# Fitting a nanobody to a bacterial PqqD family protein

This site on a bacterial PqqD family protein poses a problem of mixed chemistry. Its helices and strands present hydrophobic side chains interspersed with lysine, arginine and acidic residues. A binder has to cover the nonpolar surface without stranding charged groups or backbone atoms that give up their hydrogen bonds to water.

Target sequence: MFGKKSSNINYLELTPLTAKEFTYENGFVTILIPKFKNALFKSMIPKKKSPYIKIKLDELGSGVWIAIDGIKKVENIVTELSEQFGEKIHPAEERIIKYLTELYGHKFIGFKELQKA

Starting nanobody, 118 residues: EVQLVESGGGLVQPGGSLRLSCAASDYFVIILWMGWYRQAPGKGREFVAAITGDDDINYADSVKGRFTISRDNSKNTVYLQMNSLRAEDTAVYYCAALVLTKDRKIYWGQGTQVTVSS

In silico complex, binder last:
């Protein structure tokens, strides 16, 4: 028995929460990443003086990010964004789950149910 | 998979203008920067302009003051306004994007031809 715990996770029942500072302006989220904590991002940054790497999300990605409040489950976020964006976000469930999984992998978000007690 | 689609190339007289656009094929793509490179016949690909997620802009010296890069905040689209075009601007223009994926990869468009000729 290897130590794999990658059995089927129902992402719809998970509760996401943001794990990075961000700004929200004119409908767009910008994620703020401290420059000294991630060597991967450090090599990609211009010589500007900001203490942060800034990652601007697109319209739909910003909508998903803003819906994250540490209270709503993913399935509720899917419903809300489907109502808000209609056909533009279709197929909403698949796309939102994929996006949240990518954000989680980059440590931009967490899930309450997956945190150590 | 991210696909970049360029448009706006064509034939123009010296002194004329063209506007190139490049759109990512899908939403939910985390783009660290987008920009333009060009390749003239018999030459290597050269940097033209780029814009980052925090709206830092860089231009090659050869286009500074004539070309303007901008981004549409409502979608993953970047534009290159090319004014005062010269014969030496003739090239295939390629859109490029650094996408934050598992493999951190630069994606390239197929290119759009810009020809400046009288």
């Amino acid at each position: 028995m290897f130590g794999k715990k990658s059995s089927n996770i129902n992402y719809l029942e998970l509760t996401p929460l943001t794990a990075k500072e961000f700004t929200y302006e004119n409908g767009f989220v910008t994620i703020l990443i401290p420059k000294f904590k991630n060597a991967l991002f450090k090599s990609m940054i211009p010589k500007k003086k900001s203490p942060y790497i800034k990652i601007k999300l697109d319209e739909l990605g910003s909508g998903v990010w803003i819906a994250i409040d540490g209270i709503k489950k993913v399935e509720n976020i899917v419903t809300e964004l489907s109502e808000q964006f209609g056909e533009k976000i279709h197929p909403a469930e698949e796309r939102i789950i994929k996006y949240l999984t990518e954000l989680y992998g980059h440590k931009f978000i967490g899930f309450k149910e997956l945190q150590k007690a | 998979e991210v696909q970049l689609v360029e448009s706006g190339g064509g034939l123009v007289q010296p002194g004329g203008s063209l506007r190139l656009s490049c759109a990512a094929s899908d939403y939910f793509v985390i783009i660290l920067w987008m920009g333009w490179y060009r390749q003239a016949p018999g030459k290597g690909r050269e940097f033209v302009a780029a814009i980052t997620g925090d709206d830092d802009i860089n231009y090659a010296d050869s286009v500074k003051g004539r070309f303007t890069i901008s981004r549409d905040n409502s979608k993953n689209t970047v534009y290159l306004q090319m004014n005062s075009l010269r014969a030496e601007d003739t090239a295939v223009y390629y859109c490029a994007a650094l996408v934050l994926t598992k493999d951190r990869k630069i994606y390239w468009g197929q290119g759009t031809q810009v020809t400046v000729s009288s």

Residues are numbered sequentially along each chain, without an antibody numbering scheme. All structures and binding effects here are computed, and none has been tested by experiment.

At the outset, the binder's CDR1 loop lies against the target's helices, CDR2 approaches the strand around target Lys54, and CDR3 reaches target His106 and Phe108. Each round mutates the reference, meaning the best design so far, and is judged against it.

## Round 1: Leu100→Gln and Arg104→Val

After Leu100→Gln and Arg104→Val in CDR3, the binder is predicted to bind more loosely. In the reference, Leu100 rests against target His106 and Phe108, while Arg104 has no stable partner. The variant cannot be placed reliably. A polar amide may cover those rings less well than leucine does, but the paired mutations cannot be separated.

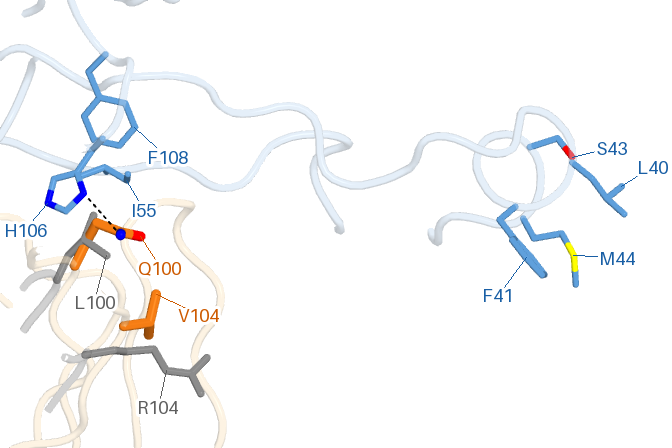
Leu100→Gln and Arg104→Val are shown with target Leu40, His106 and Phe108, with old side chains in gray, new ones in orange and target residues in blue. In every panel, a dashed line is a polar contact in that particular model; the text follows the consensus of the predictions, so the two can differ.

## Round 2: Asp54→Glu

Asp54→Glu in the binder's CDR2 raises predicted binding relative to the reference. Aspartate only leans on target Lys54. Glutamate touches both Lys54 and Lys56, and its backbone hydrogen-bonds to the backbone of Lys54. The extra methylene plausibly extends its reach along this positively charged strand.

Elsewhere, binder Ile30 gains target Leu103, and binder Ser74 replaces Asn73 against target Phe28. Binder Arg71 no longer sits near the like charge of target Lys56, although binder Asn76 loses its hydrogen bond to target Asp58. Glu54 is carried forward.

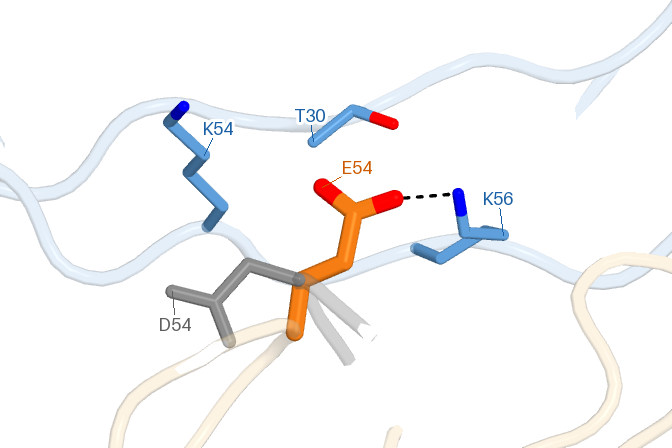
Asp54→Glu is shown with target Thr30, Lys54 and Lys56.

## Round 3: Phe28→Thr and Asp56→Arg

With Phe28→Thr in CDR1 and Asp56→Arg in CDR2, predicted binding suffers badly. Binder Phe28 nestles among target Leu60, Gly61, Val64, Ile89, Arg95 and Tyr99, with a backbone hydrogen bond to Asp58. Binder Asp56 merely grazes target Lys35. No dependable pose emerges for the variant. Threonine probably leaves much of the ring's pocket empty, though an arginine near the target's lysines could also contribute.

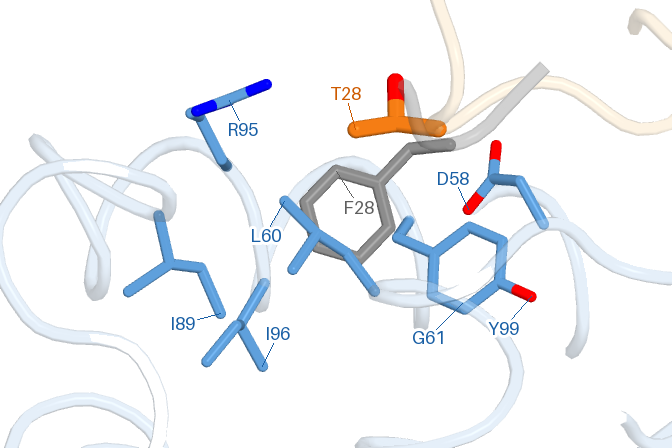
Phe28→Thr, overlaid on the reference pose, is shown with target Leu60, Ile89, Arg95 and Tyr99.

## Round 4: Thr52→Asn

Should the binder carry Thr52→Asn in CDR2, its affinity is expected to fall. Threonine brushes target Ile53, whereas asparagine makes no lasting contact, and binder Glu54 loses its backbone hydrogen bond to target Lys54. The β-branched threonine may matter mainly by holding the loop in shape.

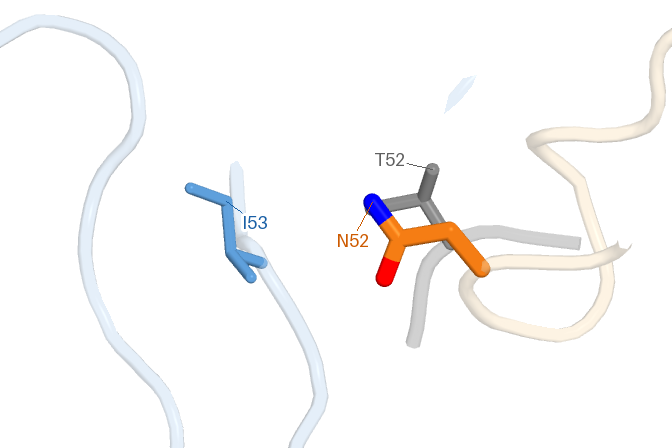
Thr52→Asn is shown with target Ile53.

## Round 5: Thr101→Tyr

After Thr101→Tyr in CDR3, the binder is predicted to hold the target less tightly. Thr101 makes a backbone hydrogen bond with target His106, and the tyrosine variant's position is uncertain. The large ring may be hard to accommodate so close to the helix, but no contacts are available to confirm this.

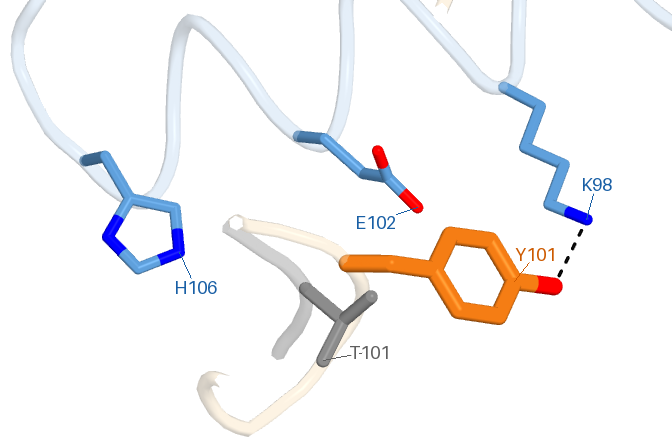
Thr101→Tyr is shown with target Lys98, Glu102 and His106.

## Round 6: Phe28→Pro and Ile30→Glu

Phe28→Pro and Ile30→Glu in CDR1 send predicted binding far below the reference. Binder Phe28 fills its pocket, and Ile30 covers target Leu57, Tyr99 and Leu103. The variant has no convincing placement. Proline removes both the ring and the backbone NH, while glutamate brings charge to a largely nonpolar patch, so either could be responsible.

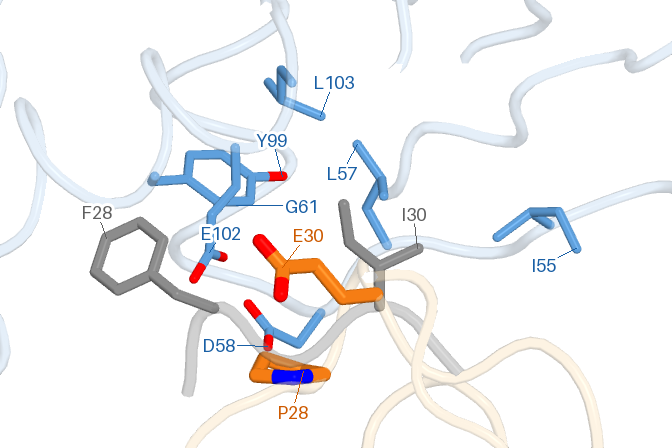
Phe28→Pro and Ile30→Glu, overlaid on the reference pose, are shown with target Leu57, Asp58, Tyr99 and Leu103.

## Round 7: Phe28→Trp and Val29→Ile

For Phe28→Trp and Val29→Ile in CDR1, modeled binding deteriorates sharply. Both original residues make backbone hydrogen bonds with target Asp58, and the variant's binding geometry is unresolved. The new side chains are still hydrophobic but larger, which suggests crowding. Which one causes the trouble is unknown.

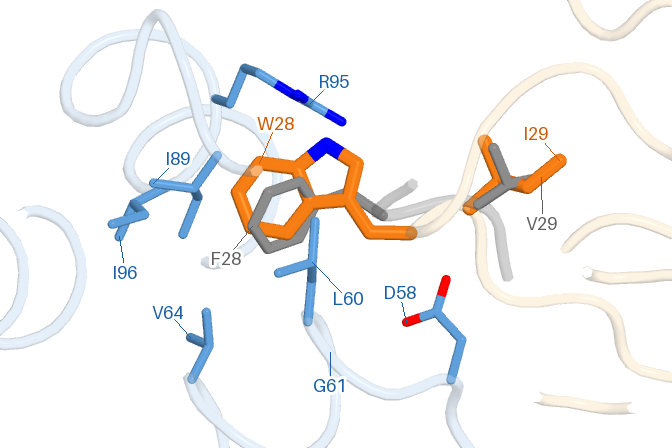
Phe28→Trp and Val29→Ile are shown with target Asp58, Leu60, Val64, Ile89 and Arg95.

## Round 8: Val29→Lys and Ile30→Ser

If the binder takes on Val29→Lys and Ile30→Ser in CDR1, its predicted affinity drops steeply. The variant cannot be docked with confidence. Serine offers little to the nonpolar patch that Ile30 covers, and lysine may disturb the backbone bond between binder position 29 and target Asp58. Neither mutation is tested alone.

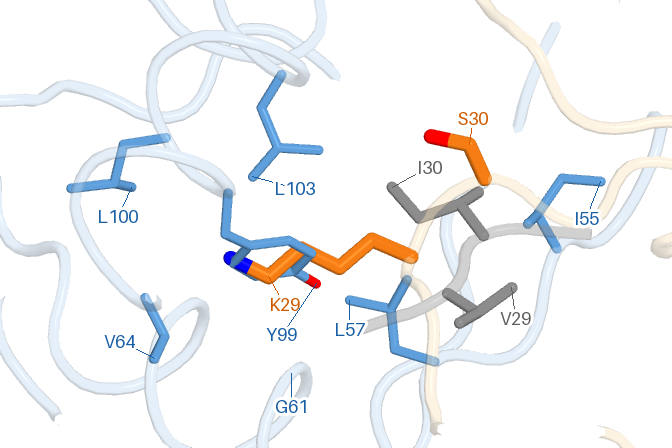
Val29→Lys and Ile30→Ser, overlaid on the reference pose, are shown with target Leu57, Val64, Tyr99 and Leu103.

## Round 9: Phe28→Gln

After Phe28→Gln in CDR1, the binder is expected to bind far more loosely. This single mutation is enough to leave the pose undetermined. Glutamine can still make backbone hydrogen bonds, so the likely cost is the ring's packing against target Leu60, Val64, Ile89 and Tyr99. Together with the threonine, proline and tryptophan variants, this suggests that the pocket needs both nonpolar character and a close fit.

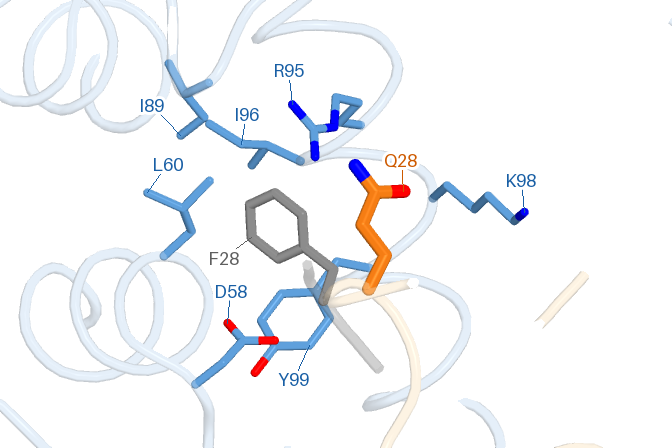
Phe28→Gln, overlaid on the reference pose, is shown with target Asp58, Leu60, Ile89, Arg95 and Tyr99.

## Round 10: Leu100→Asn

Leu100→Asn in CDR3 puts predicted binding far below the reference. Leucine's packing against target His106 and Phe108 gives way to an uncertain pose. Asparagine is similar in shape but polar, so hydrophobicity appears to matter here, consistent with the glutamine variant in round 1.

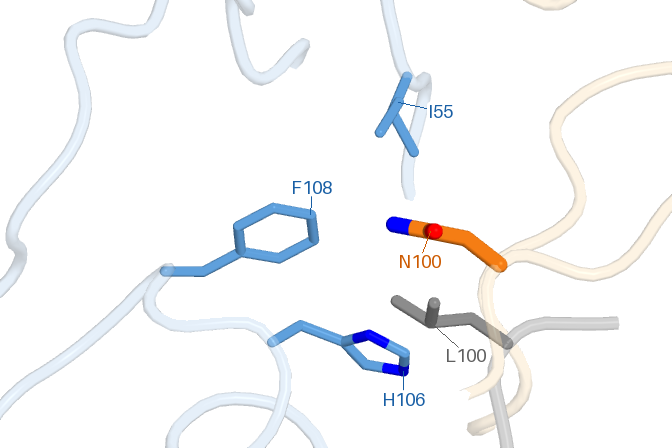
Leu100→Asn is shown with target Ile55, His106 and Phe108.

## Round 11: Ile30→Leu

With Ile30→Leu in CDR1, predicted binding improves. Leucine keeps isoleucine's contacts with target Tyr99 and Leu103 but releases Leu57. The whole binder shifts, and its Asn73 regains target Phe28. Backbone hydrogen bonds disappear between binder Val29 and target Asp58, binder Glu54 and target Lys54, and binder Thr101 and target His106.

These contacts do not explain the gain. Moving the side chain's branch outward may allow an easier fit while keeping the position nonpolar. Leu30 joins Glu54 in the reference.

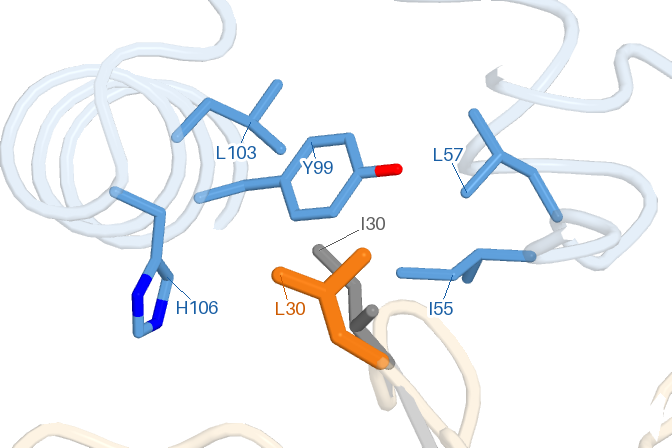
Ile30→Leu is shown with target Ile55, Leu57, Tyr99 and Leu103.

## Round 12: Asp56→Ser and Arg104→Pro

Should the binder carry Asp56→Ser in CDR2 and Arg104→Pro in CDR3, its affinity is expected to rise. In the current reference, Asp56 skims target Pro46 and Lys48, and Arg104 lies against target Leu40. Neither replacement contacts the target consistently.

The gains appear elsewhere: binder Leu30 reaches target Glu102, binder Glu54 hydrogen-bonds to the backbone of target Lys54, and binder Thr101 recovers its bond to target His106. Proline might stiffen CDR3, or serine might let CDR2 settle, but neither can be credited alone. Both are carried forward.

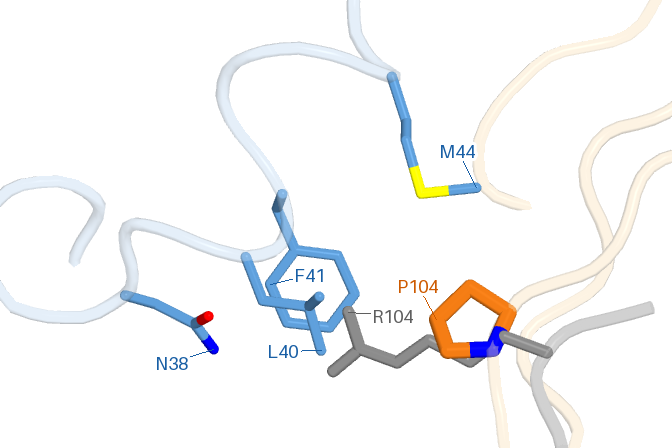
Arg104→Pro is shown with target Asn38, Leu40, Phe41 and Met44.

## Round 13: Tyr27→Leu

After Tyr27→Leu in CDR1, the binder is predicted to bind much more weakly. Tyrosine spans target Asp58, Leu60 and Lys88, whereas leucine misses Lys88. Binder Leu30 trades target Glu102 for Tyr99, and binder Glu54 loses its bond to target Lys54, although binder Asn76 regains its bond to target Asp58. The longer aromatic side chain probably steadies the loop by lying along the hydrocarbon part of Lys88.

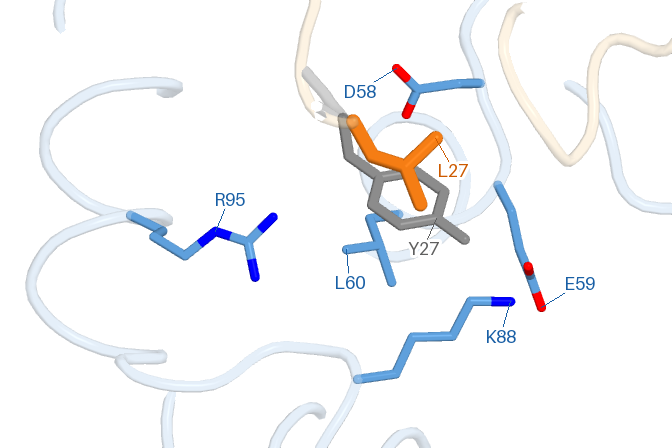
Tyr27→Leu is shown with target Asp58, Leu60 and Lys88.

## Round 14: Leu100→Gly and Pro104→Ser

Leu100→Gly and Pro104→Ser in CDR3 lower predicted binding greatly. In the reference, Leu100 packs against target His106 and Phe108 and makes a backbone hydrogen bond with His106, while Pro104 has no steady partner. The variant finds no trustworthy pose. Glycine removes the packing side chain, and both mutations could loosen the loop, so their effects remain entangled.

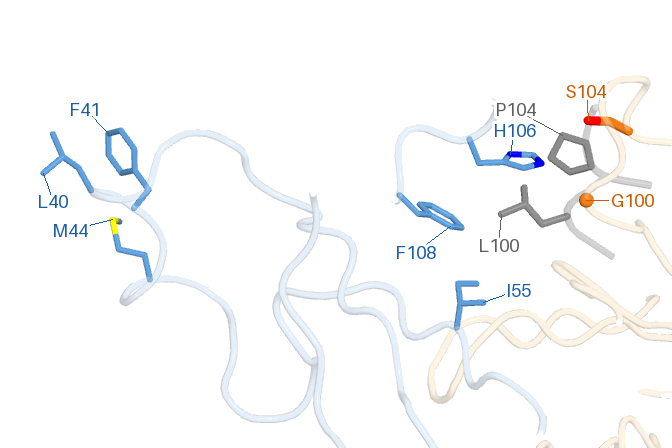
Leu100→Gly and Pro104→Ser are shown with target Leu40, His106 and Phe108.

## Round 15: Leu100→Val

As for Leu100→Val in CDR3, modeled binding suffers. Valine still touches target His106 but loses Phe108 and the backbone hydrogen bond. Binder Thr101 and Glu54 also lose their bonds to the target. Alongside the polar and glycine variants, this suggests that the position needs leucine's reach as well as its hydrophobicity.

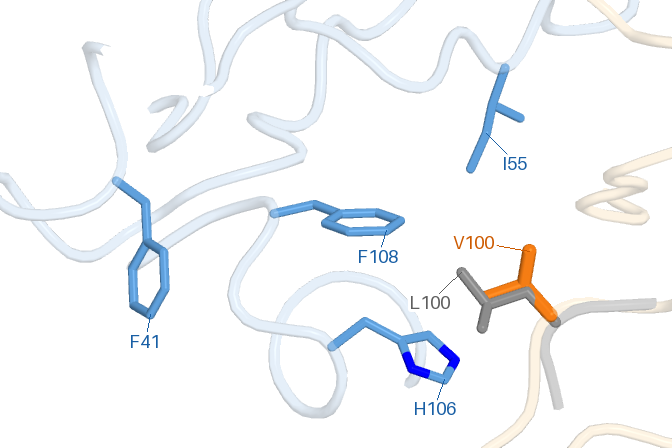
Leu100→Val is shown with target Ile55, His106 and Phe108.

## Round 16: Gly53→Gln

If the binder takes on Gly53→Gln in CDR2, its predicted affinity falls sharply. Glycine only grazes target Lys54 and Lys56, while glutamine presses against both. However, binder Glu54 loses its hydrogen bond to target Lys54, and binder Asp55 loses a salt bridge with target Lys56. Glycine's small size or backbone freedom seems to let its neighbors make these polar contacts.

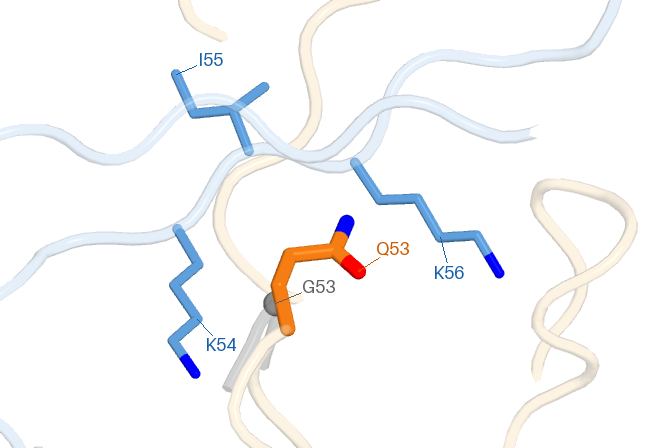
Gly53→Gln is shown with target Lys54, Ile55 and Lys56.

## The resulting design

The best design overall comes from round 12 and carries Ile30→Leu, Asp54→Glu, Asp56→Ser and Arg104→Pro. It is predicted to bind far better than the starting nanobody, with moderate confidence in the modeled interface.

Final sequence: EVQLVESGGGLVQPGGSLRLSCAASDYFVLILWMGWYRQAPGKGREFVAAITGEDSINYADSVKGRFTISRDNSKNTVYLQMNSLRAEDTAVYYCAALVLTKDPKIYWGQGTQVTVSS

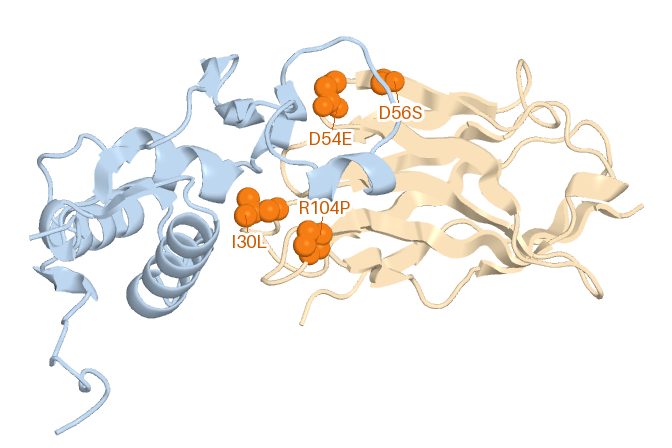
The whole final complex is shown with the target in pale blue, the binder in pale orange and the side chains that differ from the start as orange spheres.

## What this target wants from a binder

In CDR1, the predictions favor phenylalanine at position 28, in the pocket lined by target Leu60, Val64, Ile89 and Tyr99, and tyrosine at 27, reaching target Lys88. Position 30 does best with leucine, which ends up against target Ile55, Glu102 and Leu103. Binder Asp26 pairs with target Arg95 and binder Leu32 covers target Ile55, though neither is varied here.

In CDR2, the models favor Thr52 and Gly53 ahead of the acidic Glu54 and Asp55, which engage target Lys54 and Lys56. In CDR3, they favor Leu100 against target His106 and Phe108, with the compact Thr101 beside it. Binder Ser56 and Pro104 are supported only as a pair.

The predictions argue against polar or shorter replacements for binder Phe28 and Leu100, against trading the ring at 27 for leucine, and against added bulk at 53 or 101. Paired mutations also caution, less conclusively, against polar residues at 30 and larger ones at 28 and 29.